# Changing an antibody Fv against a DUF2087 domain-containing protein

Target, the DUF2087 domain-containing protein of Schistocephalus solidus (residues cited without a prefix): MPWVARAALKSRRQHAGKSVVDFQRHLRVLAWQAYPNESLTELEVRILEKFVDGISRPEIRRQFLRDFPSSRKVALDIARREEAIYTACPLVQVSFPSSFGCH

Starting Fv (heavy chain H: and light chain L:, each numbered sequentially): VH: QVQLQETGGGLVQPGGSMKISCVTSGFTSKNYDYSWVRQSPGKGLEWVAEILDENDGGTTYYAPSVKGRFTVSRDDSQNMVYLQMNNLRAEDTGIYYCAQSSGYKTFFDYWGQGTTVTVSS VL: DIVLTQTPLTLPVSPGQRATISCRASQSLSIGGGGTLNWYQQKPGQPPKLLVHAASKLASGVPARFSGSGSGTDFTLTIHPVEPEDFATYYCQQFYASPYTFGGGTKLEIK

Predicted starting complex, target first:
């Protein structure tokens, strides 16, 4: 039922351990179930807004607030790049004033 | 009307390479996701690879059985989807279908007729 | 990987009877809305044809004698009444997470 999907979409957030790609794929499914009669253009707006709102990493969310992405593709590319950076540097735990990398 | 047609199948030796193609005529393909699904008597239907539409960044996904050996790609200006298959194995033998979905729909509503790939010495 | 187990493997029925095919997933396919489980029909020498998506929604042009139901891990395809053209193999397929997987199939045979 679209009503159930609308409620699910409203509450959907990126869960811990779920990649940004998986998060947006489930947003696509929920959006289409929630609004089966909307155009692809209308659905893309809804998905982008929920993606930005529900993303788990605060540093990515802050980037989006500074410069709201023009499309879901742009938002996903940014989020994937940031996710890869954190995966590559999992042990940077010391706060140093550094302009380079994980330190 | 969406029409999908696979070509390029045939006989290949183990360890060999083959590229198969899917023509996606009938309308603008850039708004759709495409998958390759193969079928064999021993394994039934097996999803192999997916390439998403432009709104999802053209992201690719692979089944574990083919990851690192197969590459899916698309050329929307030519309405083509490709599957490059390297280091082919006997278990890769089967009928390869091209299947279309919308990035918003959770099903394959259009399928080609399939092209047969046979990996045998 | 999500495993889909179909039962029975072979289902003999007579035309006019009810056929019930089950699909069980190794984990929940729920995303809070409709299910992410599809049903396909395949006849020899043909590609699969979509019958049901989102667990219960009939595809365009599919007769009302087909129905899908279920949620979470347990799903059912029902054909009532079975017609002669319905003898084929039926597959469930999940679209919840990559790699997308298919059930092993249920062959509906004339009794």
């Amino acid at each position: 039922m679209p009503w159930v999907a609308r409620a699910a979409l409203k509450s959907r957030r990126q869960h811990a351990g779920k990649s940004v790609v998986d998060f947006q794929r489930h947003l696509r499914v929920l959006a289409w179930q929630a609004y089966p009669n909307e155009s692809l253009t209308e659905l893309e707006v809804r998905i982008l807004e929920k993606f930005v709102d529900g993303i788990s990493r605060p540093e990515i969310r802050r980037q989006f607030l500074r410069d709201f992405p023009s499309s879901r593709k742009v938002a996903l590319d940014i989020a994937r790049r940031e996710e890869a950076i954190y995966t590559a540097c999992p042990l940077v735990q010391v706060s140093f004033p550094s302009s380079f990398g994980c330190h | 009307q969406v029409q999908l047609q696979e070509t390029g199948g045939g006989l290949v030796q183990p360890g060999g390479s083959m590229k198969i193609s899917c023509v996606t005529s009938g309308f603008t393909s850039k708004n759709y996701d495409y998958s390759w699904v193969r079928q064999s008597p021993g394994k039934g239907l097996e999803w192999v690879a997916e390439i998403l539409d432009e709104n999802d960044g053209g992201t690719t996904y692979y089944a574990p059985s083919v990851k690192g050996r197969f590459t899916v790609s698309r050329d929307d200006s030519q309405n083509m989807v490709y599957l490059q298959m390297n280091n082919l194995r006997a278990e890769d033998t089967g009928i390869y279908y091209c299947a279309q979905s919308s990035g918003y729909k959770t099903f394959f509503d259009y399928w080609g007729q399939g092209t047969t790939v046979t990996v045998s010495s | 990987d999500i495993v889909l187990t179909q039962t029975p493997l072979t289902l003999p029925v007579s035309p006019g009877q009810r056929a019930t095919i089950s699909c069980r997933a190794s984990q929940s396919l729920s995303i809070g809305g409709g299910g992410t489980l599809n049903w396909y029909q395949q006849k020899p020498g043909q590609p699969p044809k979509l019958l049901v998506h989102a667990a219960s929604k009939l595809a365009s042009g599919v007769p009302a004698r087909f129905s899908g139901s279920g949620s979470g891990t347990d799903f059912t395809l029902t054909i009532h009444p079975v017609e002669p053209e319905d003898f084929a193999t039926y597959y469930c397929q999940q679209f919840y997470a990559s790699p997308y997987t298919f059930g092993g199939g249920t062959k509906l045979e004339i009794k």

All structures and effects on binding were computed, and none has been tested by experiment.

## L:I31S/L:G35V

In predicted binding, L:I31S/L:G35V against the starting design gave the advantage to the start, which remained the working design. The changes removed a hydrophobic side chain from CDR-L1 and replaced a flexible glycine with a branched residue. Neither antibody could be placed reliably on the target, so no contacts explained the difference.

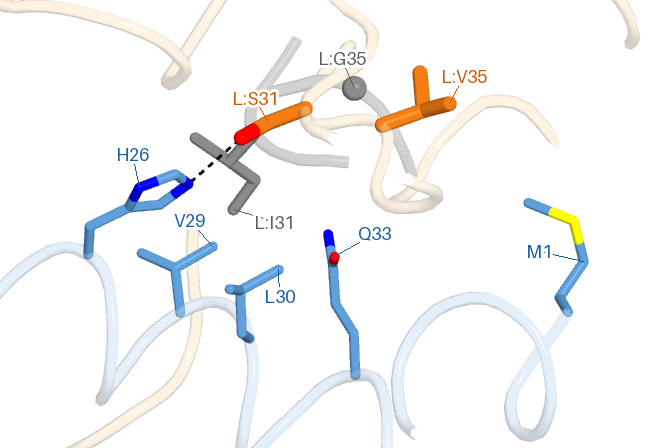
L:I31S/L:G35V near target M1, H26, V29, L30 and Q33, with old side chains gray, new ones orange and target residues blue. Throughout, dashed lines are the polar contacts of just the one model drawn; the description keeps to bonds found in a majority of the models.

## L:I31G/L:Y100F

Introducing L:I31G/L:Y100F lowered the predicted affinity, and the candidate was dropped. CDR-L1 lost its isoleucine side chain and CDR-L3 a tyrosine hydroxyl. With the binding position still uncertain, the loss could not be traced to either.

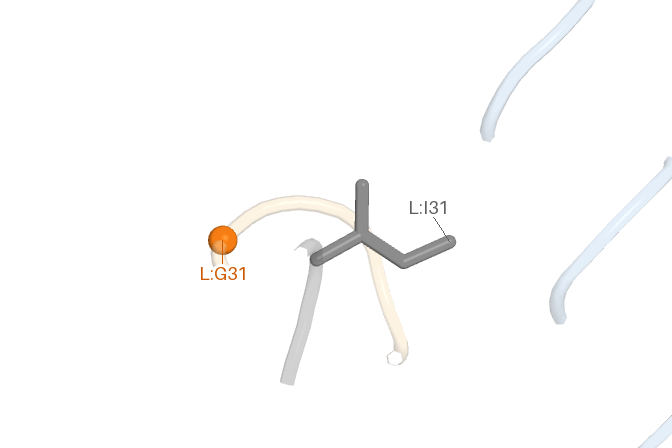
L:I31G, with the earlier binder overlaid on the new pose and no target residue near enough to draw.

## H:L52D/H:G57L

Swapping in H:L52D/H:G57L left the antibody a stronger predicted binder, and this candidate became the working design. The complex now had a well-defined arrangement. In CDR-H2, H:D52 formed a salt bridge with target R25, while H:L57 grazed K73. Pairing a carboxylate with an arginine may have helped settle the antibody, although the two changes were not assessed separately.

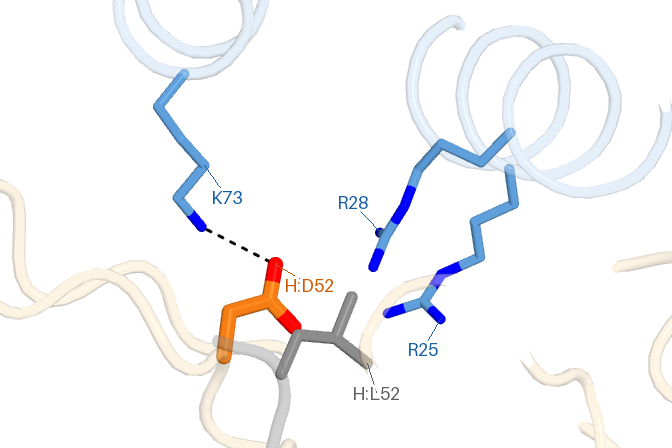
H:L52D with target R25, R28 and K73.

## H:D52L/L:I31G

For H:D52L/L:I31G, the computed result was a loss in binding relative to the working design, which was kept. H:D52 had supplied the salt bridge to R25, and L:I31 had rested against H26, V29 and L30 on the same target helix. The candidate gave up both an ionic and a hydrophobic contact and could no longer be placed reliably. Either change might have been responsible.

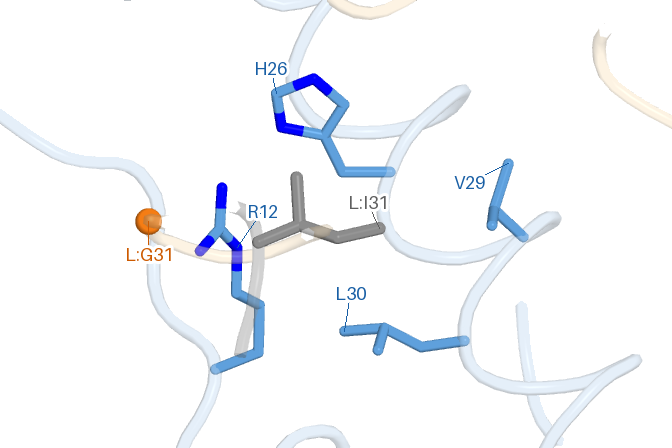
L:I31G overlaid on the earlier pose, near target R12, H26, V29 and L30.

## H:D52F/H:Y104F

Between H:D52F/H:Y104F and the working design, predicted binding favored the working design. H:Y104 in CDR-H3 had lain against R28, W32, L40, L43, E44 and I47, with a hydrogen bond to E44. Phenylalanine offered the ring without the hydroxyl, and at position 52 it could not pair with R25. These polar losses may have contributed to the candidate's uncertain placement.

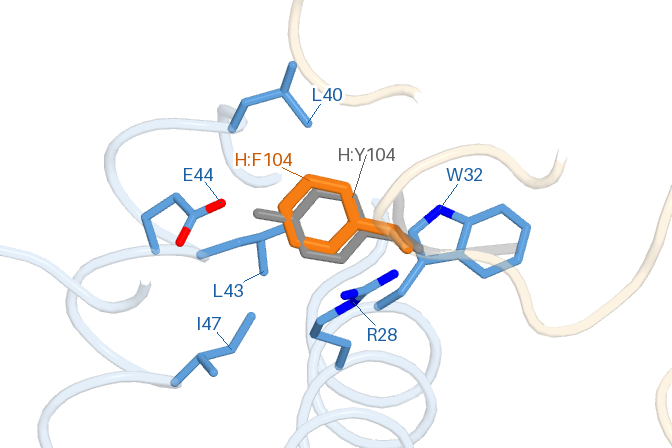
H:Y104F among target R28, W32, L40, L43, E44 and I47.

## H:Y104E/L:Y100K

Introducing H:Y104E/L:Y100K sharply lowered the predicted affinity, and the model lost its defined binding position. Glutamate would have brought a negative charge into a largely hydrophobic site beside E44. L:Y100 had hydrogen-bonded to D22 and R25, and a lysine there might have suited the aspartate while repelling the arginine. Neither change was kept.

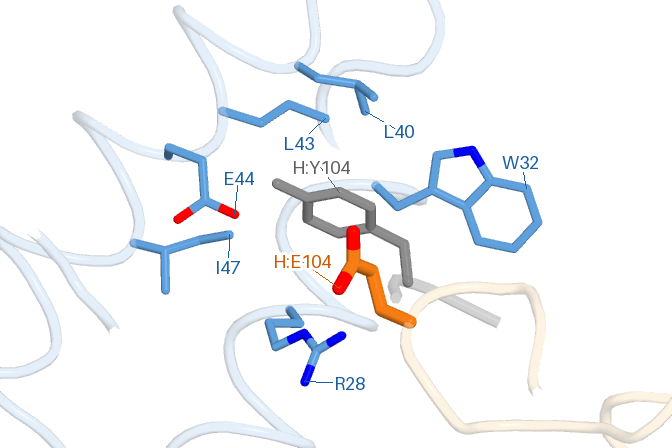
H:Y104E overlaid on the earlier pose, among target R28, W32, L40, L43, E44 and I47.

## H:T106Y/L:G34P

Swapping in H:T106Y/L:G34P made a much weaker predicted binder, with no dependable placement, and the working design stood. H:T106 in CDR-H3 had sat against V29, where a tyrosine may have been too bulky. The backbone of L:G34 had hydrogen-bonded to Q33. Proline restricts backbone shape and lacks an amide hydrogen, so it could have disturbed that part of CDR-L1.

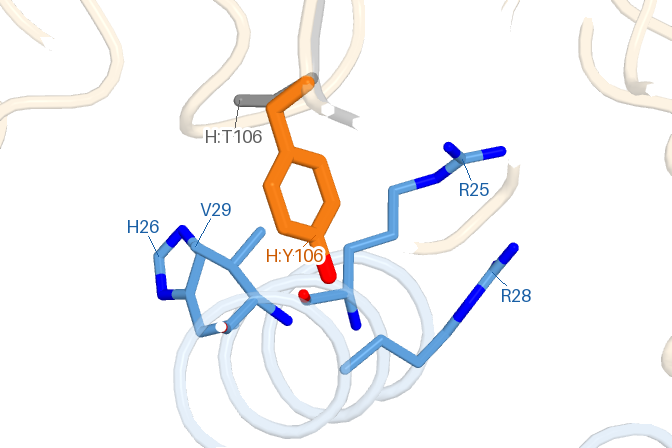
H:T106Y overlaid on the earlier pose, near target R25, H26, R28 and V29.

## H:G103S/L:Y96W

Binding computed for H:G103S/L:Y96W showed a large loss, and the candidate was discarded. H:G103 had made a backbone hydrogen bond to R28. L:Y96 in CDR-L3 had hydrogen-bonded to K18 and engaged H26 through both packing and a backbone hydrogen bond. Both replacements were larger and may have crowded these close contacts, but the model was too uncertain to show it.

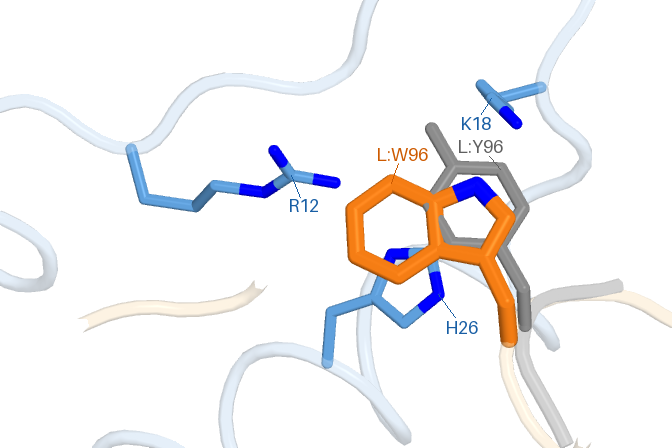
L:Y96W near target R12, K18 and H26.

## L:I31G/L:S98E

L:I31G/L:S98E against the working design gave a large predicted advantage to the working design, and the candidate's position was unresolved. Glycine again removed the side chain that had met H26, V29 and L30. The backbone of L:S98 had hydrogen-bonded to D22, so glutamate in this part of CDR-L3 may also have brought like charges together.

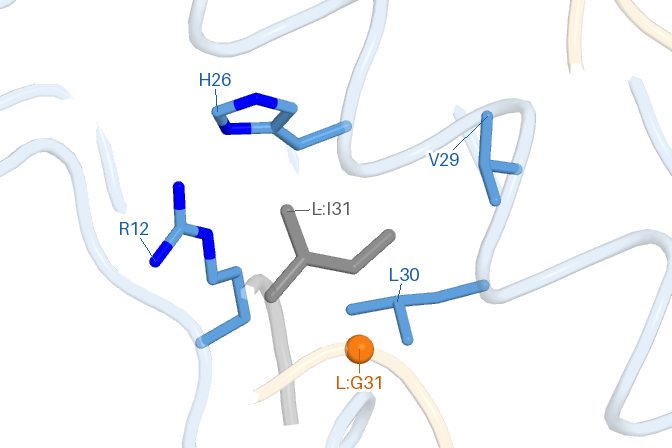
L:I31G near target R12, H26, V29 and L30.

## L:G33D/L:Y96T

Introducing L:G33D/L:Y96T greatly reduced the predicted affinity, and the pair was set aside. L:G33 had only brushed V4, A5, A8, L30 and Q33, whereas L:Y96 had made specific contacts with K18 and H26. Threonine lacked the ring and reach of tyrosine, making it the likelier cause, although the candidate yielded no reliable complex to inspect.

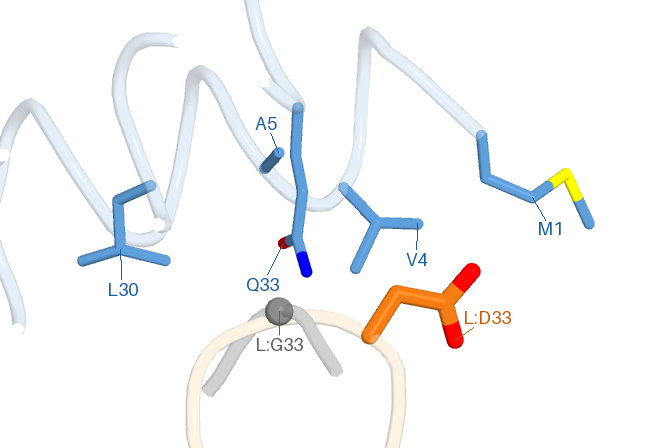
L:G33D near target M1, V4, A5, L30 and Q33.

## H:D56S/L:G33D

Swapping in H:D56S/L:G33D produced a stronger predicted binder, which became the working design. H:D56 in CDR-H2 had made no consistent contact, but H:S56 hydrogen-bonded to Q24, R28 and R72. A small, neutral hydroxyl apparently fitted among these polar groups. L:D33 made only glancing contact with R12 and L30.

The antibody also shifted on the target, and salt bridges appeared between H:D52 and R28, H:D53 and R72, and H:E54 and K73. In exchange, the backbone hydrogen bonds from H:T60 to R80 and from H:G103 to R28 were lost, as was the packing of H:Y61 against V21. Removing an acidic residue had thus accompanied better charge pairing by its neighbors.

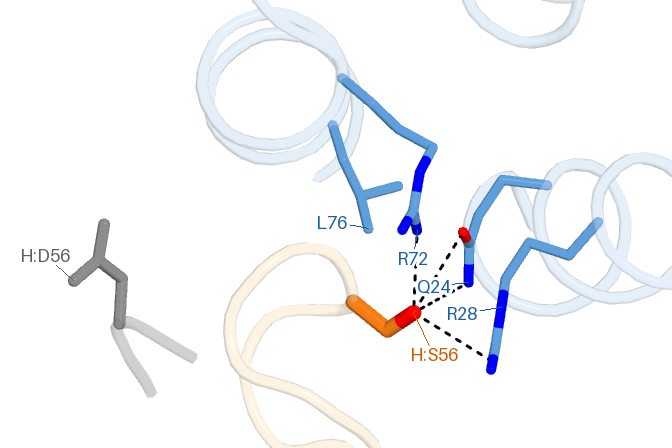
H:D56S, with the earlier binder overlaid on the new pose, near target Q24, R28, R72 and L76.

## H:N55F/L:D33S

The modeled result for H:N55F/L:D33S was a large loss in binding, and the working design was retained. H:N55 in CDR-H2 had lain against K73, in charged surroundings that may not have suited a bulky nonpolar ring. Serine replaced an aspartate that had only skimmed R12 and L30. The candidate had no settled position, leaving each change's share unknown.

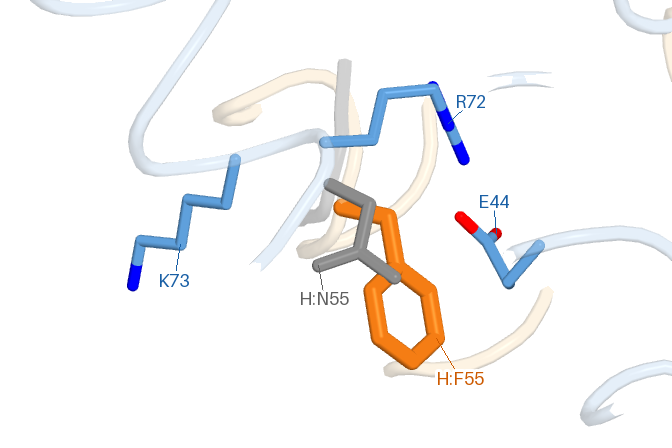
H:N55F overlaid on the earlier pose, near target E44, R72 and K73.

## H:N55S/H:S56D

Comparing H:N55S/H:S56D with the working design gave the predicted advantage to the working design. Restoring aspartate at position 56 removed the hydrogen bonds to Q24, R28 and R72, and H:S55 scarcely reached K73. The antibody shifted, H:D53 replaced H:E54 as the ionic partner of K73, and H:L57 lost its packing against L76 and R80. New contacts from H:N31 to L40 and H:T60 to R80 apparently did not compensate.

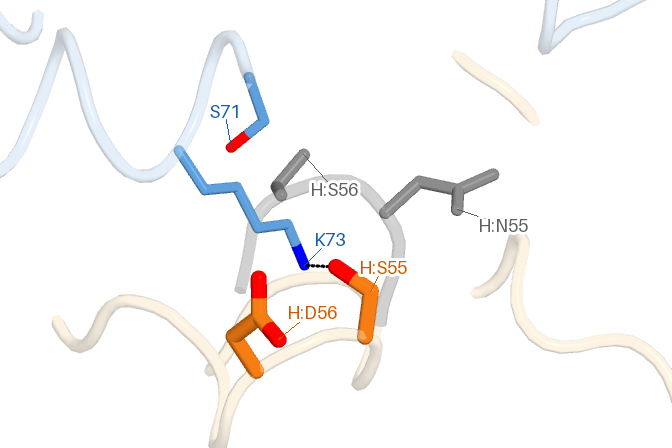
H:S56D/H:N55S, with the earlier binder overlaid on the new pose, near target S71 and K73.

## H:Y104W/H:T106I

Introducing H:Y104W/H:T106I lowered the predicted affinity, and neither change was carried forward. Tryptophan preserved most of the tyrosine's packing but lost contact with W32 and the hydrogen bonds to E44 and R72. H:I106 extended the contact at V29 to W32 and Q33. Elsewhere, H:N55 gained a hydrogen bond to E44 and H:Y61 lost one to D22. Larger hydrophobic side chains seemed unable to repay the polar losses.

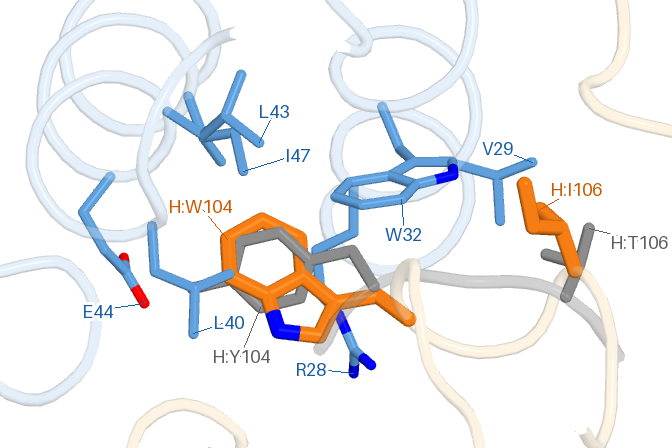
H:Y104W/H:T106I among target R28, V29, W32, L40, L43, E44 and I47.

## H:N55V/H:Y104F

Swapping in H:N55V/H:Y104F left a weaker predicted binder, so the working design stayed. H:F104 kept the hydrophobic neighbors W32, L40, L43 and I47 but no longer engaged R28, E44 or R72. H:V55 made only marginal contact with K73. As the antibody shifted, H:E54 lost its salt bridge to K73 and H:S56 its hydrogen bond to Q24. These losses probably outweighed new contacts with V21, H26 and R80.

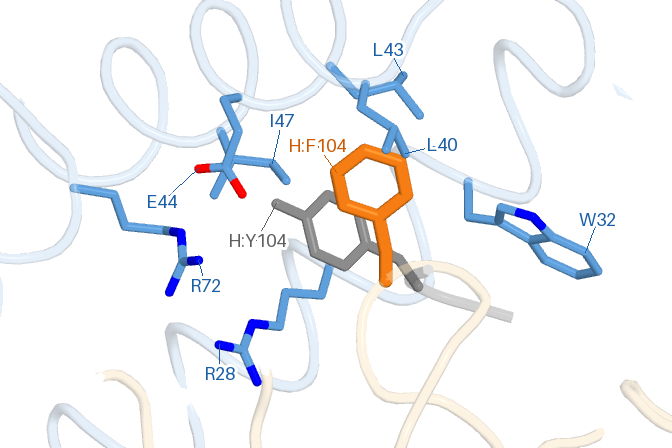
H:Y104F among target R28, W32, L40, L43, E44, I47 and R72.

## H:T59Y/L:G34I

Predicted binding for H:T59Y/L:G34I fell far below that of the working design, which was kept. H:T59 in CDR-H2 had rested against V21, and L:G34 had lightly touched V29, L30 and Q33. Both positions may have lacked room for a large side chain, or CDR-L1 may have needed glycine's flexibility. The candidate could not be placed well enough to tell.

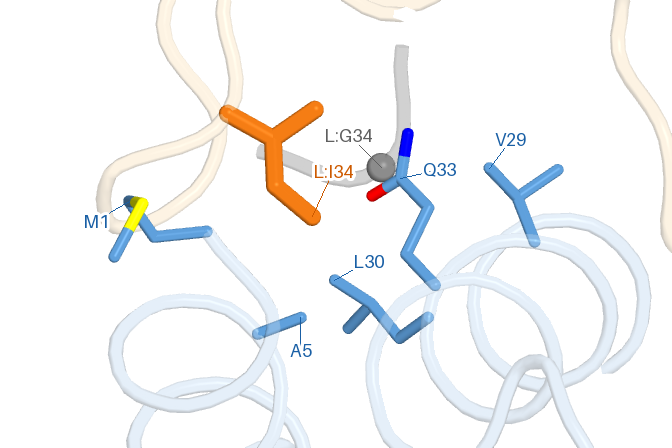
L:G34I overlaid on the earlier pose, near target M1, A5, V29, L30 and Q33.

## H:Y104F/H:T106I

With H:Y104F/H:T106I against the working design, the computed advantage in binding went to the working design. H:F104 retained all of the tyrosine's packing, and H:I106 met V29 as threonine had. The hydrogen bonds from position 104 to E44 and R72 disappeared, although H:N55 gained one to E44. This was the clearest suggestion that the tyrosine hydroxyl mattered, though a cost from isoleucine could not be excluded.

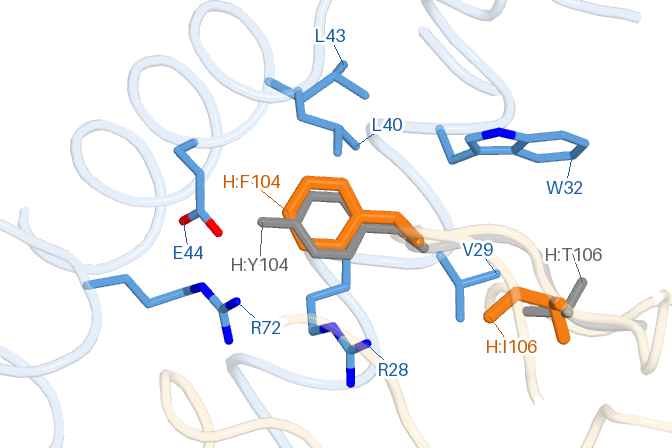
H:Y104F/H:T106I among target R28, V29, W32, L40, L43, E44 and R72.

## H:D52L/H:N55D

Introducing H:D52L/H:N55D greatly raised the predicted affinity, and the candidate became the working design. H:L52 gave up the salt bridges to R25 and R28 and only grazed V21 and R25. H:D55 exchanged packing against K73 for a backbone hydrogen bond to R72. H:T59 gained a hydrogen bond to R80, while L:I31 settled against H26 and L:D33 against M1. The salt bridges from H:D33 to R28 and H:D53 to R72 were lost, along with the packing of H:E54 against K73.

The contacts alone did not explain so large a gain. In effect, a negative charge had moved along CDR-H2 toward R72 and K73, perhaps relieving crowding among the acidic residues that could still serve R25 and R28. Aspartate at position 52 had accompanied an earlier improvement but proved dispensable in this setting.

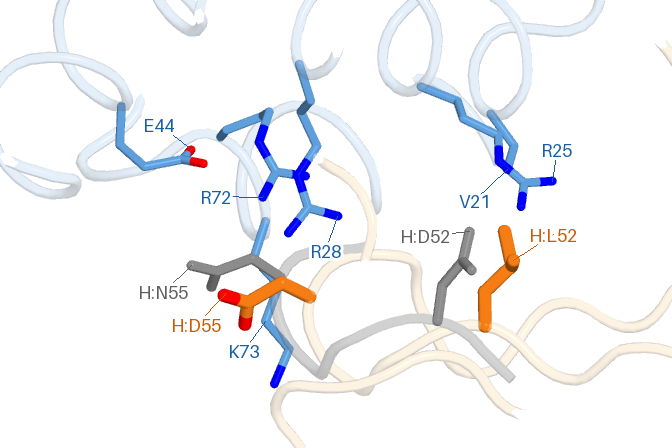
H:N55D/H:D52L near target V21, R25, R28, E44, R72 and K73.

## The resulting design

The best design carried H:N55D/H:D56S/H:G57L/L:G33D, with position H:52 back at its original leucine. It was predicted to bind far better than the start, through a well-defined interface.

Final sequence: VH: QVQLQETGGGLVQPGGSMKISCVTSGFTSKNYDYSWVRQSPGKGLEWVAEILDEDSLGTTYYAPSVKGRFTVSRDDSQNMVYLQMNNLRAEDTGIYYCAQSSGYKTFFDYWGQGTTVTVSS VL: DIVLTQTPLTLPVSPGQRATISCRASQSLSIGDGGTLNWYQQKPGQPPKLLVHAASKLASGVPARFSGSGSGTDFTLTIHPVEPEDFATYYCQQFYASPYTFGGGTKLEIK

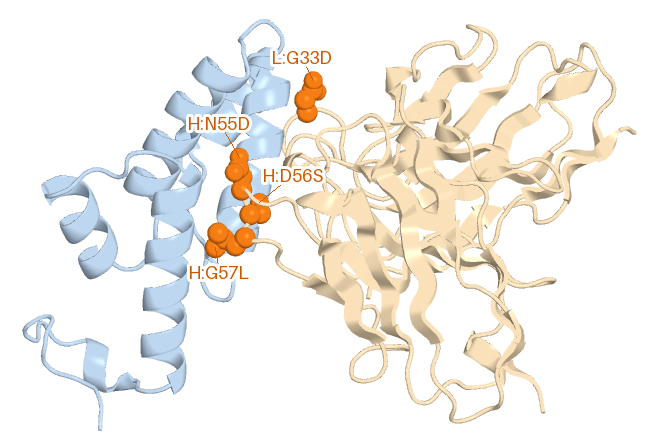
The final complex, with the target pale blue, the binder pale orange and side chains that differ from the start as orange spheres.

## What the predictions favored against this target

The predictions favored acidic heavy-chain residues facing the target's basic helices. H:D33 and H:E50 paired with R25, H:D53 with R28, and H:E54 with K73, while H:D55 made a backbone hydrogen bond to R72. Placement appeared to matter more than total charge, since the best design had leucine at H:52 and a small, neutral H:S56 bonding to Q24 and R28. Beside them, H:L57 supplied nonpolar packing against K73, L76, D77 and R80.

Tyrosine was favored at H:104, where its ring met R28, W32 and L40 and its hydroxyl could reach E44. H:Y61 and L:Y100 added hydrogen bonds to D22 and R25. Compact threonines suited H:59, against V21 and R80, and H:106, against V29. In CDR-L1, hydrophobic L:I31 covered H26 and L30, while L:D33 hydrogen-bonded to the backbone of M1 and, through its own backbone, to Q33.

The predictions disfavored replacing H:Y104, L:Y96 or L:Y100, shrinking L:I31, enlarging H:T59, H:T106 or L:G34, and putting a hydrophobic residue at H:55 or aspartate at H:56. Because every candidate carried a pair of changes, these preferences were inferred from combinations and were not established for any single position.